# Reading a minibinder's interface with a phage tail assembly protein

The target is a phage tail assembly protein from Eubacteriales, or possibly one domain of it. The site considered here is mostly helical, with adjoining loops, and mixes hydrophobic, polar and charged side chains.

Target sequence: MAEEVMVMKSGTTKNEDGDNILTLSRTYDFEGEKITKLDFSGLENLTAEDMIQANKVVSTSGSVSIIPEQDLYYTLVIASRTTGRPIEFFKALKPKDAIKVKNIVTAFFYGTE

Starting minibinder, 66 residues: SELERLRIAASFYYFLARQLKNMRPRNRRKFMREASLRRELAELREMAEEYERRMGGGGRVAALAN

Predicted starting complex, target first:
């Protein structure tokens, strides 16, 4: 019965200005829900704690150096924390869609330049 | 082991420091305003410097700190 406490994705409203919606290349069926779009408006509310926790998850995955696979995994963890969807959903994305997620998160941190 | 603890901390520091160094200045300033991040960086940096002293290497912490 307690359901909306954590629901509103860090208090953002859908389609508020900026185009923070990613349209996936296909419909994913995850745990009975059909998913075609991801809302990344929560990136605006990302905190240093989120970065520290995502870094910790990546660092404890058995690799200690910065490599391309770690960069992708890090961006998927950030995506999970900002969209509210389980990391398992992101791990199951087709490569094309996983790269789209990485690009959105990377653009947030580093911009177009 | 204590050496493994230092190695893991150095790994945390290298990744986090490089991320912040390459980040857009606007975002870097935003995150660096948070005291928790500054404390984490300082603690990790000390442990990474100790790791480098024990391993006979060096310079990576200094390169990332600037």
């Amino acid at each position: 019965m307690a359901e909306e406490v954590m629901v509103m994705k860090s208090g953002t409203t859908k389609n508020e200005d900026g185009d923070n919606i990613l349209t996936l290349s296909r419909t994913y069926d995850f745990e009975g829900e059909k998913i075609t779009k991801l809302d990344f408006s929560g990136l605006e509310n990302l905190t240093a704690e989120d970065m520290i926790q995502a870094n910790k998850v990546v660092s404890t995955s058995g690799s200690v150096s910065i490599i391309p696979e770690q960069d992708l995994y890090y961006t998927l963890v950030i995506a999970s924390r900002t969209t509210g969807r389980p990391i398992e959903f992101f791990k199951a994305l087709k490569p094309k869609d996983a790269i789209k997620v990485k690009n959105i998160v990377t653009a947030f941190f580093y911009g177009t330049e | 082991s204590e050496l493994e603890r230092l190695r893991i901390a150095a790994s945390f520091y290298y990744f986090l420091a490089r991320q912040l160094k390459n980040m857009r200045p606007r975002n870097r300033r935003k995150f660096m305003r948070e005291a928790s991040l500054r404390r984490e960086l300082a603690e990790l940096r000390e442990m990474a410097e100790e790791y480098e002293r024990r391993m006979g290497g060096g310079g990576r912490v200094a390169a990332l700190a600037n």

The structures and binding effects below may be plausible, but all are computed rather than measured. Each round makes substitutions in the reference, the best binder so far, beginning with the starting design.

## Round 1: R18V and F31N

Would R18V with F31N be a step backward for this binder? Yes, predicted binding worsens. Helix 1 loses a charge and helix 2 an aromatic ring, but neither design can be placed reliably on the target, so contacts offer no explanation.

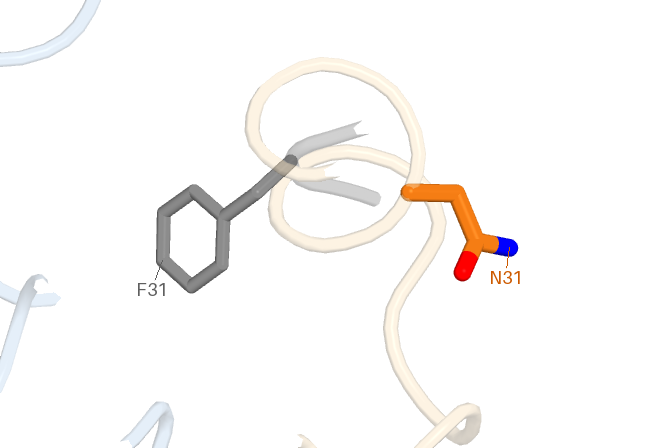
F31N, with the old side chain gray and the new one orange; target residues, blue in close-ups, are too distant to appear here. The close-ups each come from a single predicted structure, whose polar contacts are dashed; the text goes by what most predictions agree on, which may be fewer bonds.

## Round 2: F15R and N27L

How do F15R and N27L affect binding? Very favourably: predicted binding improves greatly, and this variant becomes the reference.

The binder now has a well-defined position. In helix 1, R15 forms a salt bridge with target D71 and lies against N55, I66 and Q70, largely polar surroundings that plausibly suit arginine better than phenylalanine. In helix 2, the hydrophobic L27 meets the target's F108 and F109 rings. Either substitution, or both, could account for the gain.

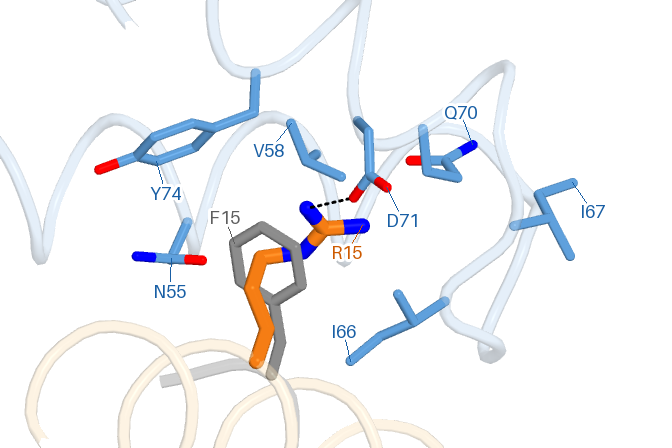
F15R among target residues including N55, I66, Q70 and D71.

## Round 3: L37R

If we swap in L37R, does the binder hold on any differently? Yes, it is predicted to lose much of its hold. L37, in helix 3, rests on target A48 and I52, whereas the variant has no dependable placement. A long, charged side chain probably fits this nonpolar patch badly.

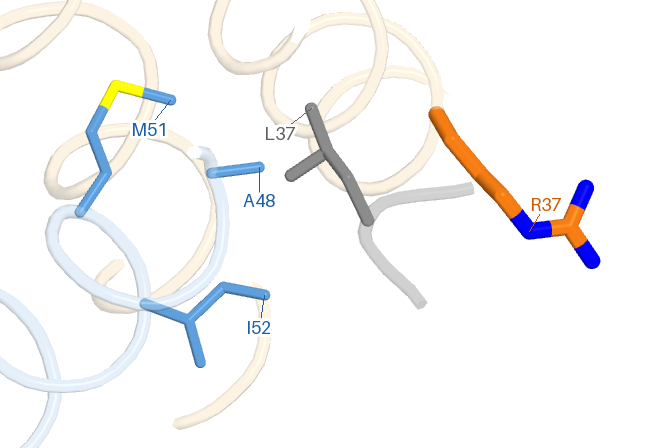
L37R beside target A48, M51 and I52.

## Round 4: S11T

Suppose S11T were present: would the binder be poorer? No, it is predicted to be about as good as before, and the reference stays. S11, in helix 1, touches target V64 and hydrogen-bonds to its backbone. Threonine only grazes V64 and S65, and binder R15 stops packing against target N55 and Q70. These particular contacts seem dispensable.

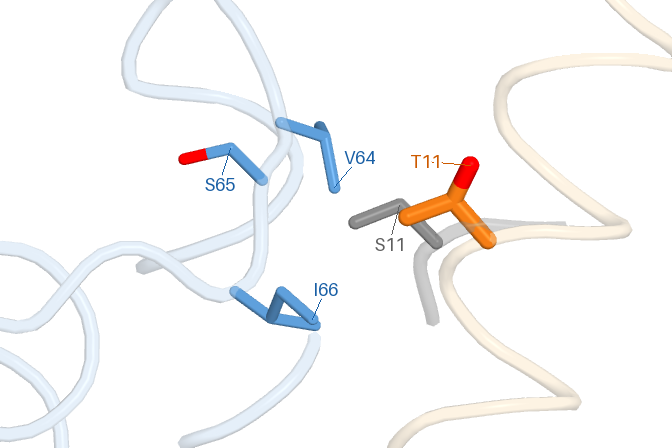
S11T with target V64, S65 and I66.

## Round 5: R15I and L27H

Would R15I with L27H set the binder back? Yes, modelled binding worsens sharply, and its position becomes uncertain. Isoleucine cannot replace arginine's salt bridge to target D71, and histidine is a more polar partner than leucine for target F108 and F109. Both may contribute.

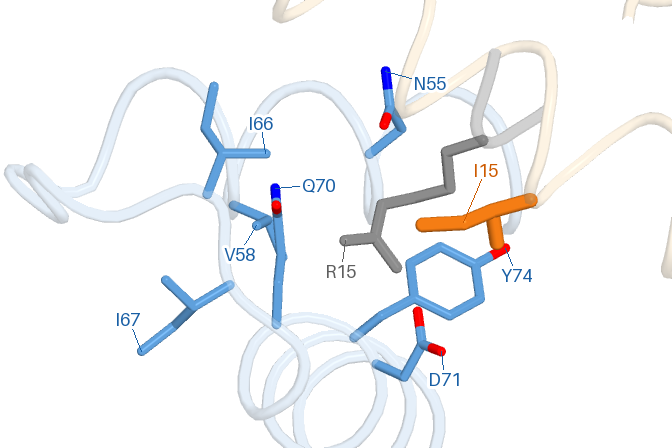
R15I near target N55, I66, Q70 and D71.

## Round 6: I8S

What is the effect of I8S? Neutral: predicted binding is essentially unaltered, so I8 stays. This helix 1 residue only brushes target S59, and serine makes no lasting contact, suggesting a peripheral position. Elsewhere, binder E40 gains a salt bridge to target K56, while binder F12 loses touch with target I52.

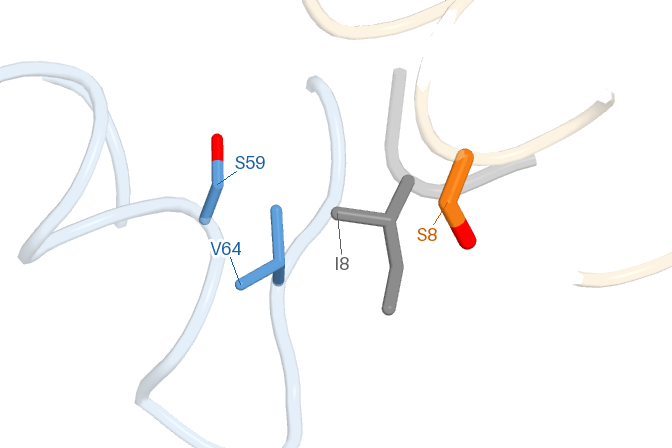
I8S with target S59 and V64.

## Round 7: R15F and E40K

With R15F and E40K swapped in, does the binder's grip change? Yes, the computed grip is far weaker, with no clear binding arrangement. Phenylalanine cannot pair with target D71 as R15 does. E40, in helix 3, lies against target I52, and a lysine there might be repelled by the target's nearby K56. The effects cannot be separated.

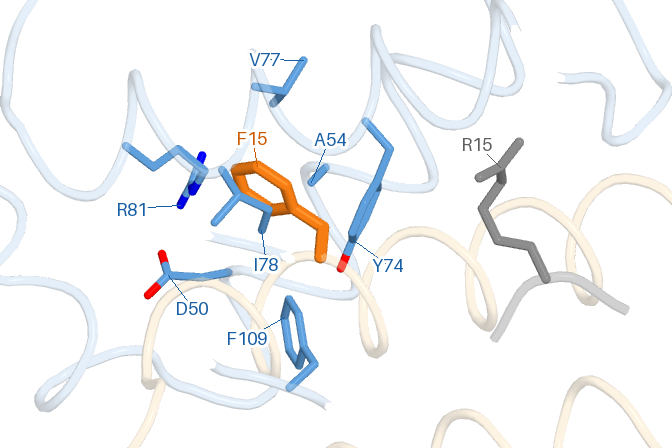
R15F with target residues including A54, Y74, I78 and F109.

## Round 8: R7L

Suppose the binder carried R7L: would it be poorer? No, about as good, by prediction. R7, in helix 1, leans on target V64, while leucine finds no steady partner. That contact apparently adds little, and the reference is unchanged.

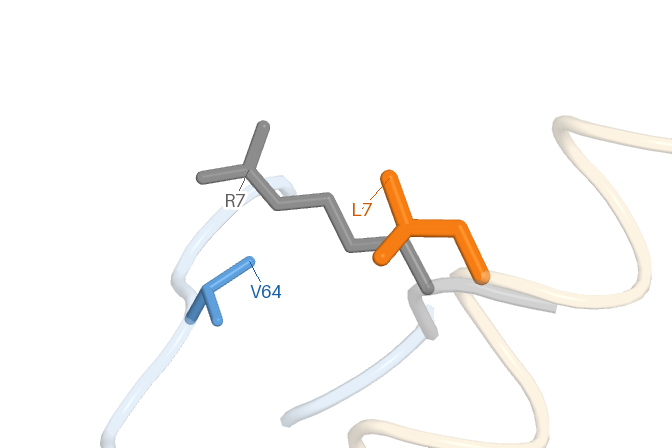
R7L and target V64.

## Round 9: R7V

Would R7V be a step backward? No, the prediction is more like standing still. Valine touches target V64 just as arginine does. R7 is kept, though this position seems to need neither length nor charge.

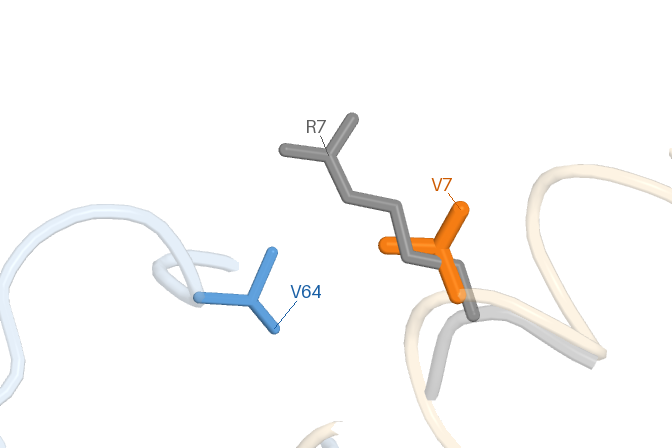
R7V and target V64.

## Round 10: R15N and E34V

What do R15N and E34V do to binding? The effect is very unfavourable: predicted binding suffers badly, and the variant cannot be placed with confidence. Asparagine lacks the reach and charge that R15 brings to target Q70 and D71. Valine replaces a loop glutamate that rests against target A48, which may add to the cost.

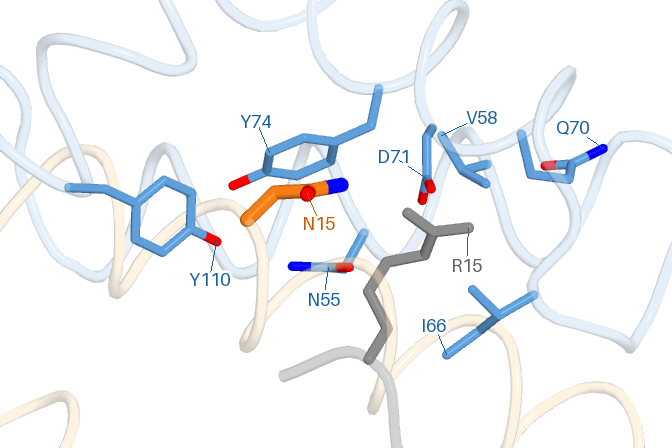
R15N near target N55, Q70, D71 and Y74.

## Round 11: M23E

If we swap in M23E, does the binder hold on differently? Yes, its modelled hold is much weaker. From a binder loop, M23 nestles against target F109 and Y110, but with glutamate no reliable complex emerges. The likely reason is the cost of burying a negative charge against aromatic rings.

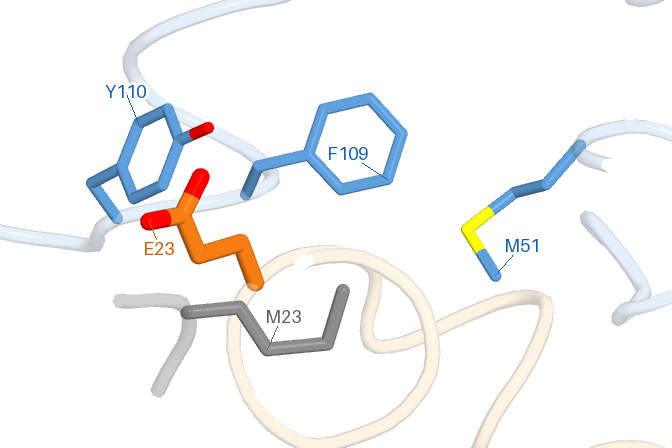
M23E beside target M51, F109 and Y110.

## Round 12: F12I

Suppose F12I were present: would this make a poorer binder? No, a far better one by prediction, and it becomes the reference.

In helix 1, F12 contacts target I52, N55 and K56, whereas I12 contacts N55, K56 and S59. Binder S11 gains a hydrogen bond to target S59, binder R15 trades packing for a hydrogen bond with target N55, and binder E40 forms a salt bridge with target K56. Binder Q19 gives up its hydrogen bond to target Y74.

The smaller side chain may let its neighbours settle more snugly. The salt bridge alone is an unlikely explanation, since it also appears with I8S.

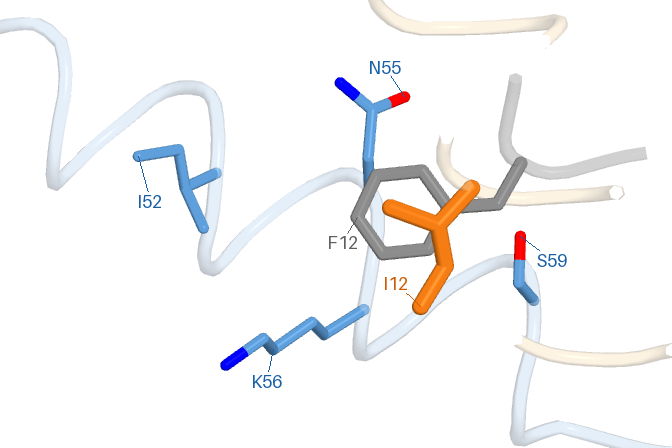
F12I among target I52, N55, K56 and S59.

## Round 13: R15A and N22W

Would R15A with N22W be a step backward? Yes, expected binding worsens. R15 hydrogen-bonds to target N55 and Q70, lies along V58 and pairs with D71, while alanine hardly reaches N55. Binder position 22, late in helix 1, touches target Y110 with either side chain, but binder M23 loses its contact with that ring. Either loss could matter.

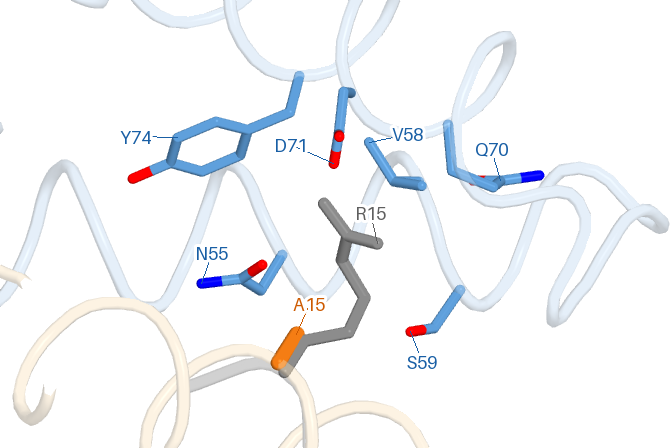
R15A with target N55, V58, Q70 and D71.

## Round 14: P25I and E40S

How does binding respond to P25I and E40S? Unfavourably: it suffers heavily in the prediction, leaving the binder's position unresolved. Serine cannot keep E40's salt bridge with target K56 and offers less surface to I52. P25 only skims target E113, though its rigid ring may shape the start of binder helix 2. Neither effect is isolated.

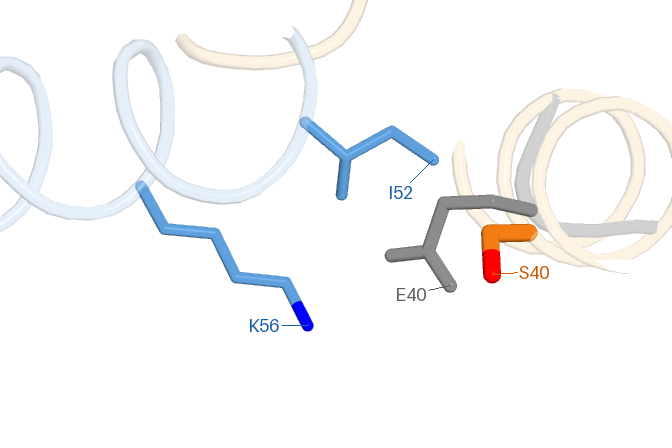
E40S beside target I52 and K56.

## Round 15: R15T

Does swapping in R15T change the binder's hold? Yes, it is predicted to loosen. Threonine makes only glancing contact with target N55, giving up arginine's links to V58, Q70 and D71. A new salt bridge from binder R24 to target E113 does not make up the difference. This lone substitution suggests that position 15 needs reach, positive charge or both.

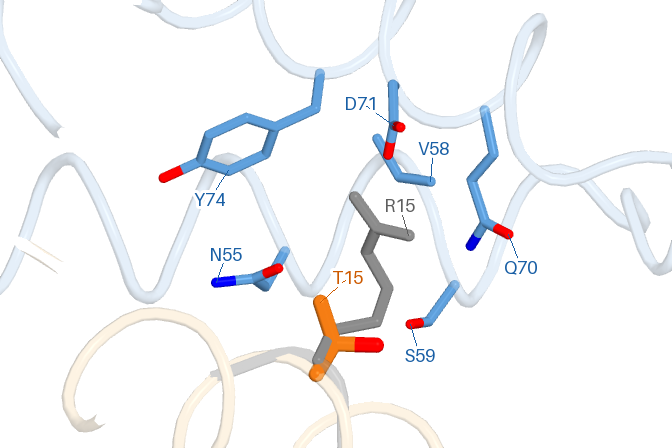
R15T with target N55, V58, Q70 and D71.

## Round 16: Q19E

Suppose Q19E were present: would the binder be poorer? Yes, poorer as modelled. Both side chains lie against target Y74 from helix 1, but glutamate hydrogen-bonds to Y74 instead of N55, and binder R15 also loses its hydrogen bond to N55. Replacing an amide with an acid probably upsets this polar network.

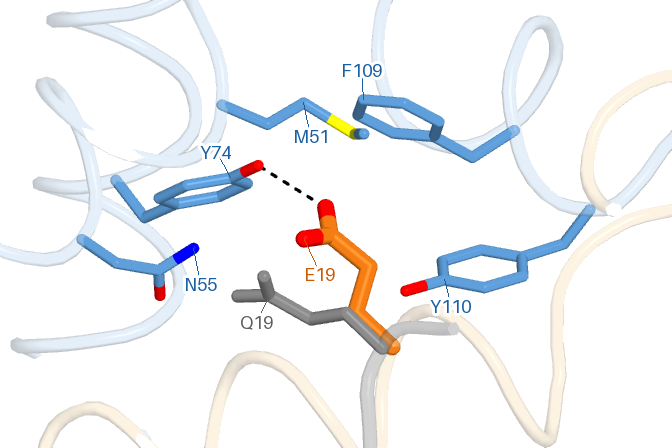
Q19E near target M51, N55 and Y74.

## Round 17: R24W and L37S

Would R24W with L37S set the binder back? Yes, computed binding worsens greatly, with no trustworthy placement. The binder's loop residue R24 hydrogen-bonds to the backbone of target F108 and F109 and stretches along F109, Y110 and G111, where a bulky tryptophan may not fit. Serine also removes the hydrophobic cover L37 gives target A48 and I52, so either could be responsible.

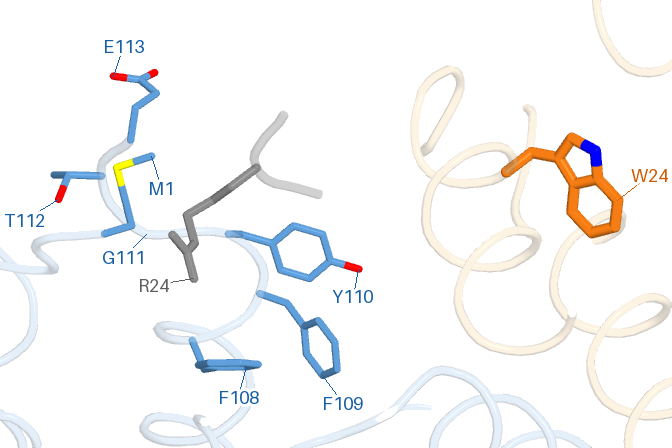
R24W beside target F108, F109, Y110 and G111.

## Round 18: Q19Y and L27Y

What effect do Q19Y and L27Y have? A strongly unfavourable one: predicted binding falls steeply.

Binder Y19 still touches target Y74, adds Y110 and hydrogen-bonds to D71 instead of N55. Binder Y27 stays on target F108 and F109 and hydrogen-bonds to E44, while binder F31 also reaches target F109. However, binder R15 loses its hydrogen bond to target N55 and its contact with V58. The larger rings may disturb the fit, though the contacts do not fully explain so large a drop.

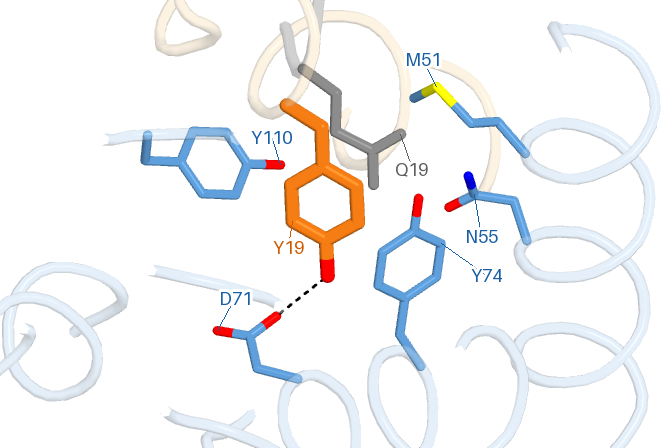
Q19Y among target N55, D71, Y74 and Y110.

## Round 19: R15K

If we swap in R15K, does the binder hold on any differently? Not really; its predicted hold is much the same, and R15 stays. Lysine keeps the contact with target V58 and the hydrogen bond to Q70, but lacks the N55 hydrogen bond and D71 salt bridge. A long, positive side chain therefore seems to matter more than that particular bridge.

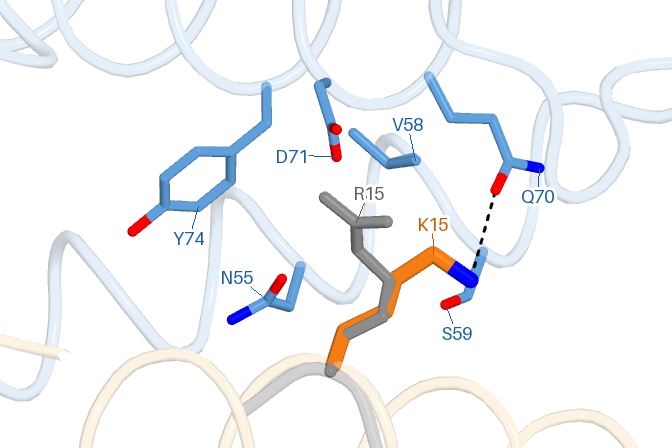
R15K with target N55, V58, Q70 and D71.

## What this target wants from a binder

The best design overall comes from round 12 and carries F12I, F15R and N27L.

Its sequence: SELERLRIAASIYYRLARQLKNMRPRLRRKFMREASLRRELAELREMAEEYERRMGGGGRVAALAN

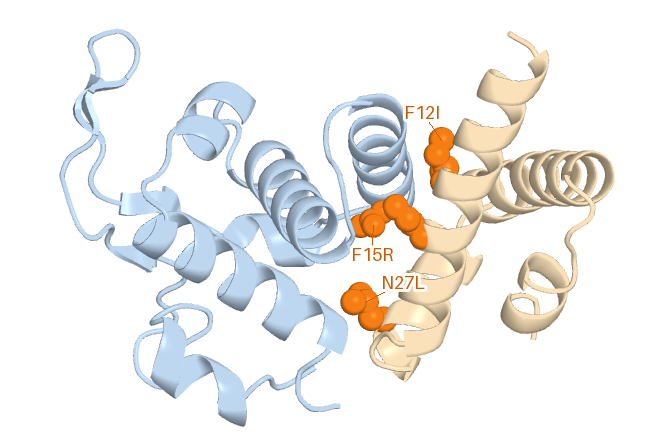
The final complex, with the target pale blue, the binder pale orange and the side chains that differ from the start as orange spheres.

Along binder helix 1, the predictions favour isoleucine over phenylalanine at position 12, against target N55, K56 and S59. They favour arginine or lysine at 15, reaching target V58 and Q70, and glutamine over glutamate at 19, beside target N55 and Y74. Binder positions 7, 8 and 11 tolerate the substitutions tried.

On the nonpolar patches, they favour hydrophobic partners: binder M23 against target M51, F109 and Y110, and binder L37 against target A48 and I52. The modelled interface also uses binder R24 and L27 around target F108 and F109, binder F31 and E34 at target A48, and binder E40 opposite target K56. These are worth keeping, although they are changed only in pairs.

The predictions argue against a charge like glutamate at binder position 23 or arginine at 37, a short neutral side chain at 15, and tyrosines at 19 and 27 together, even when those rings bring new contacts.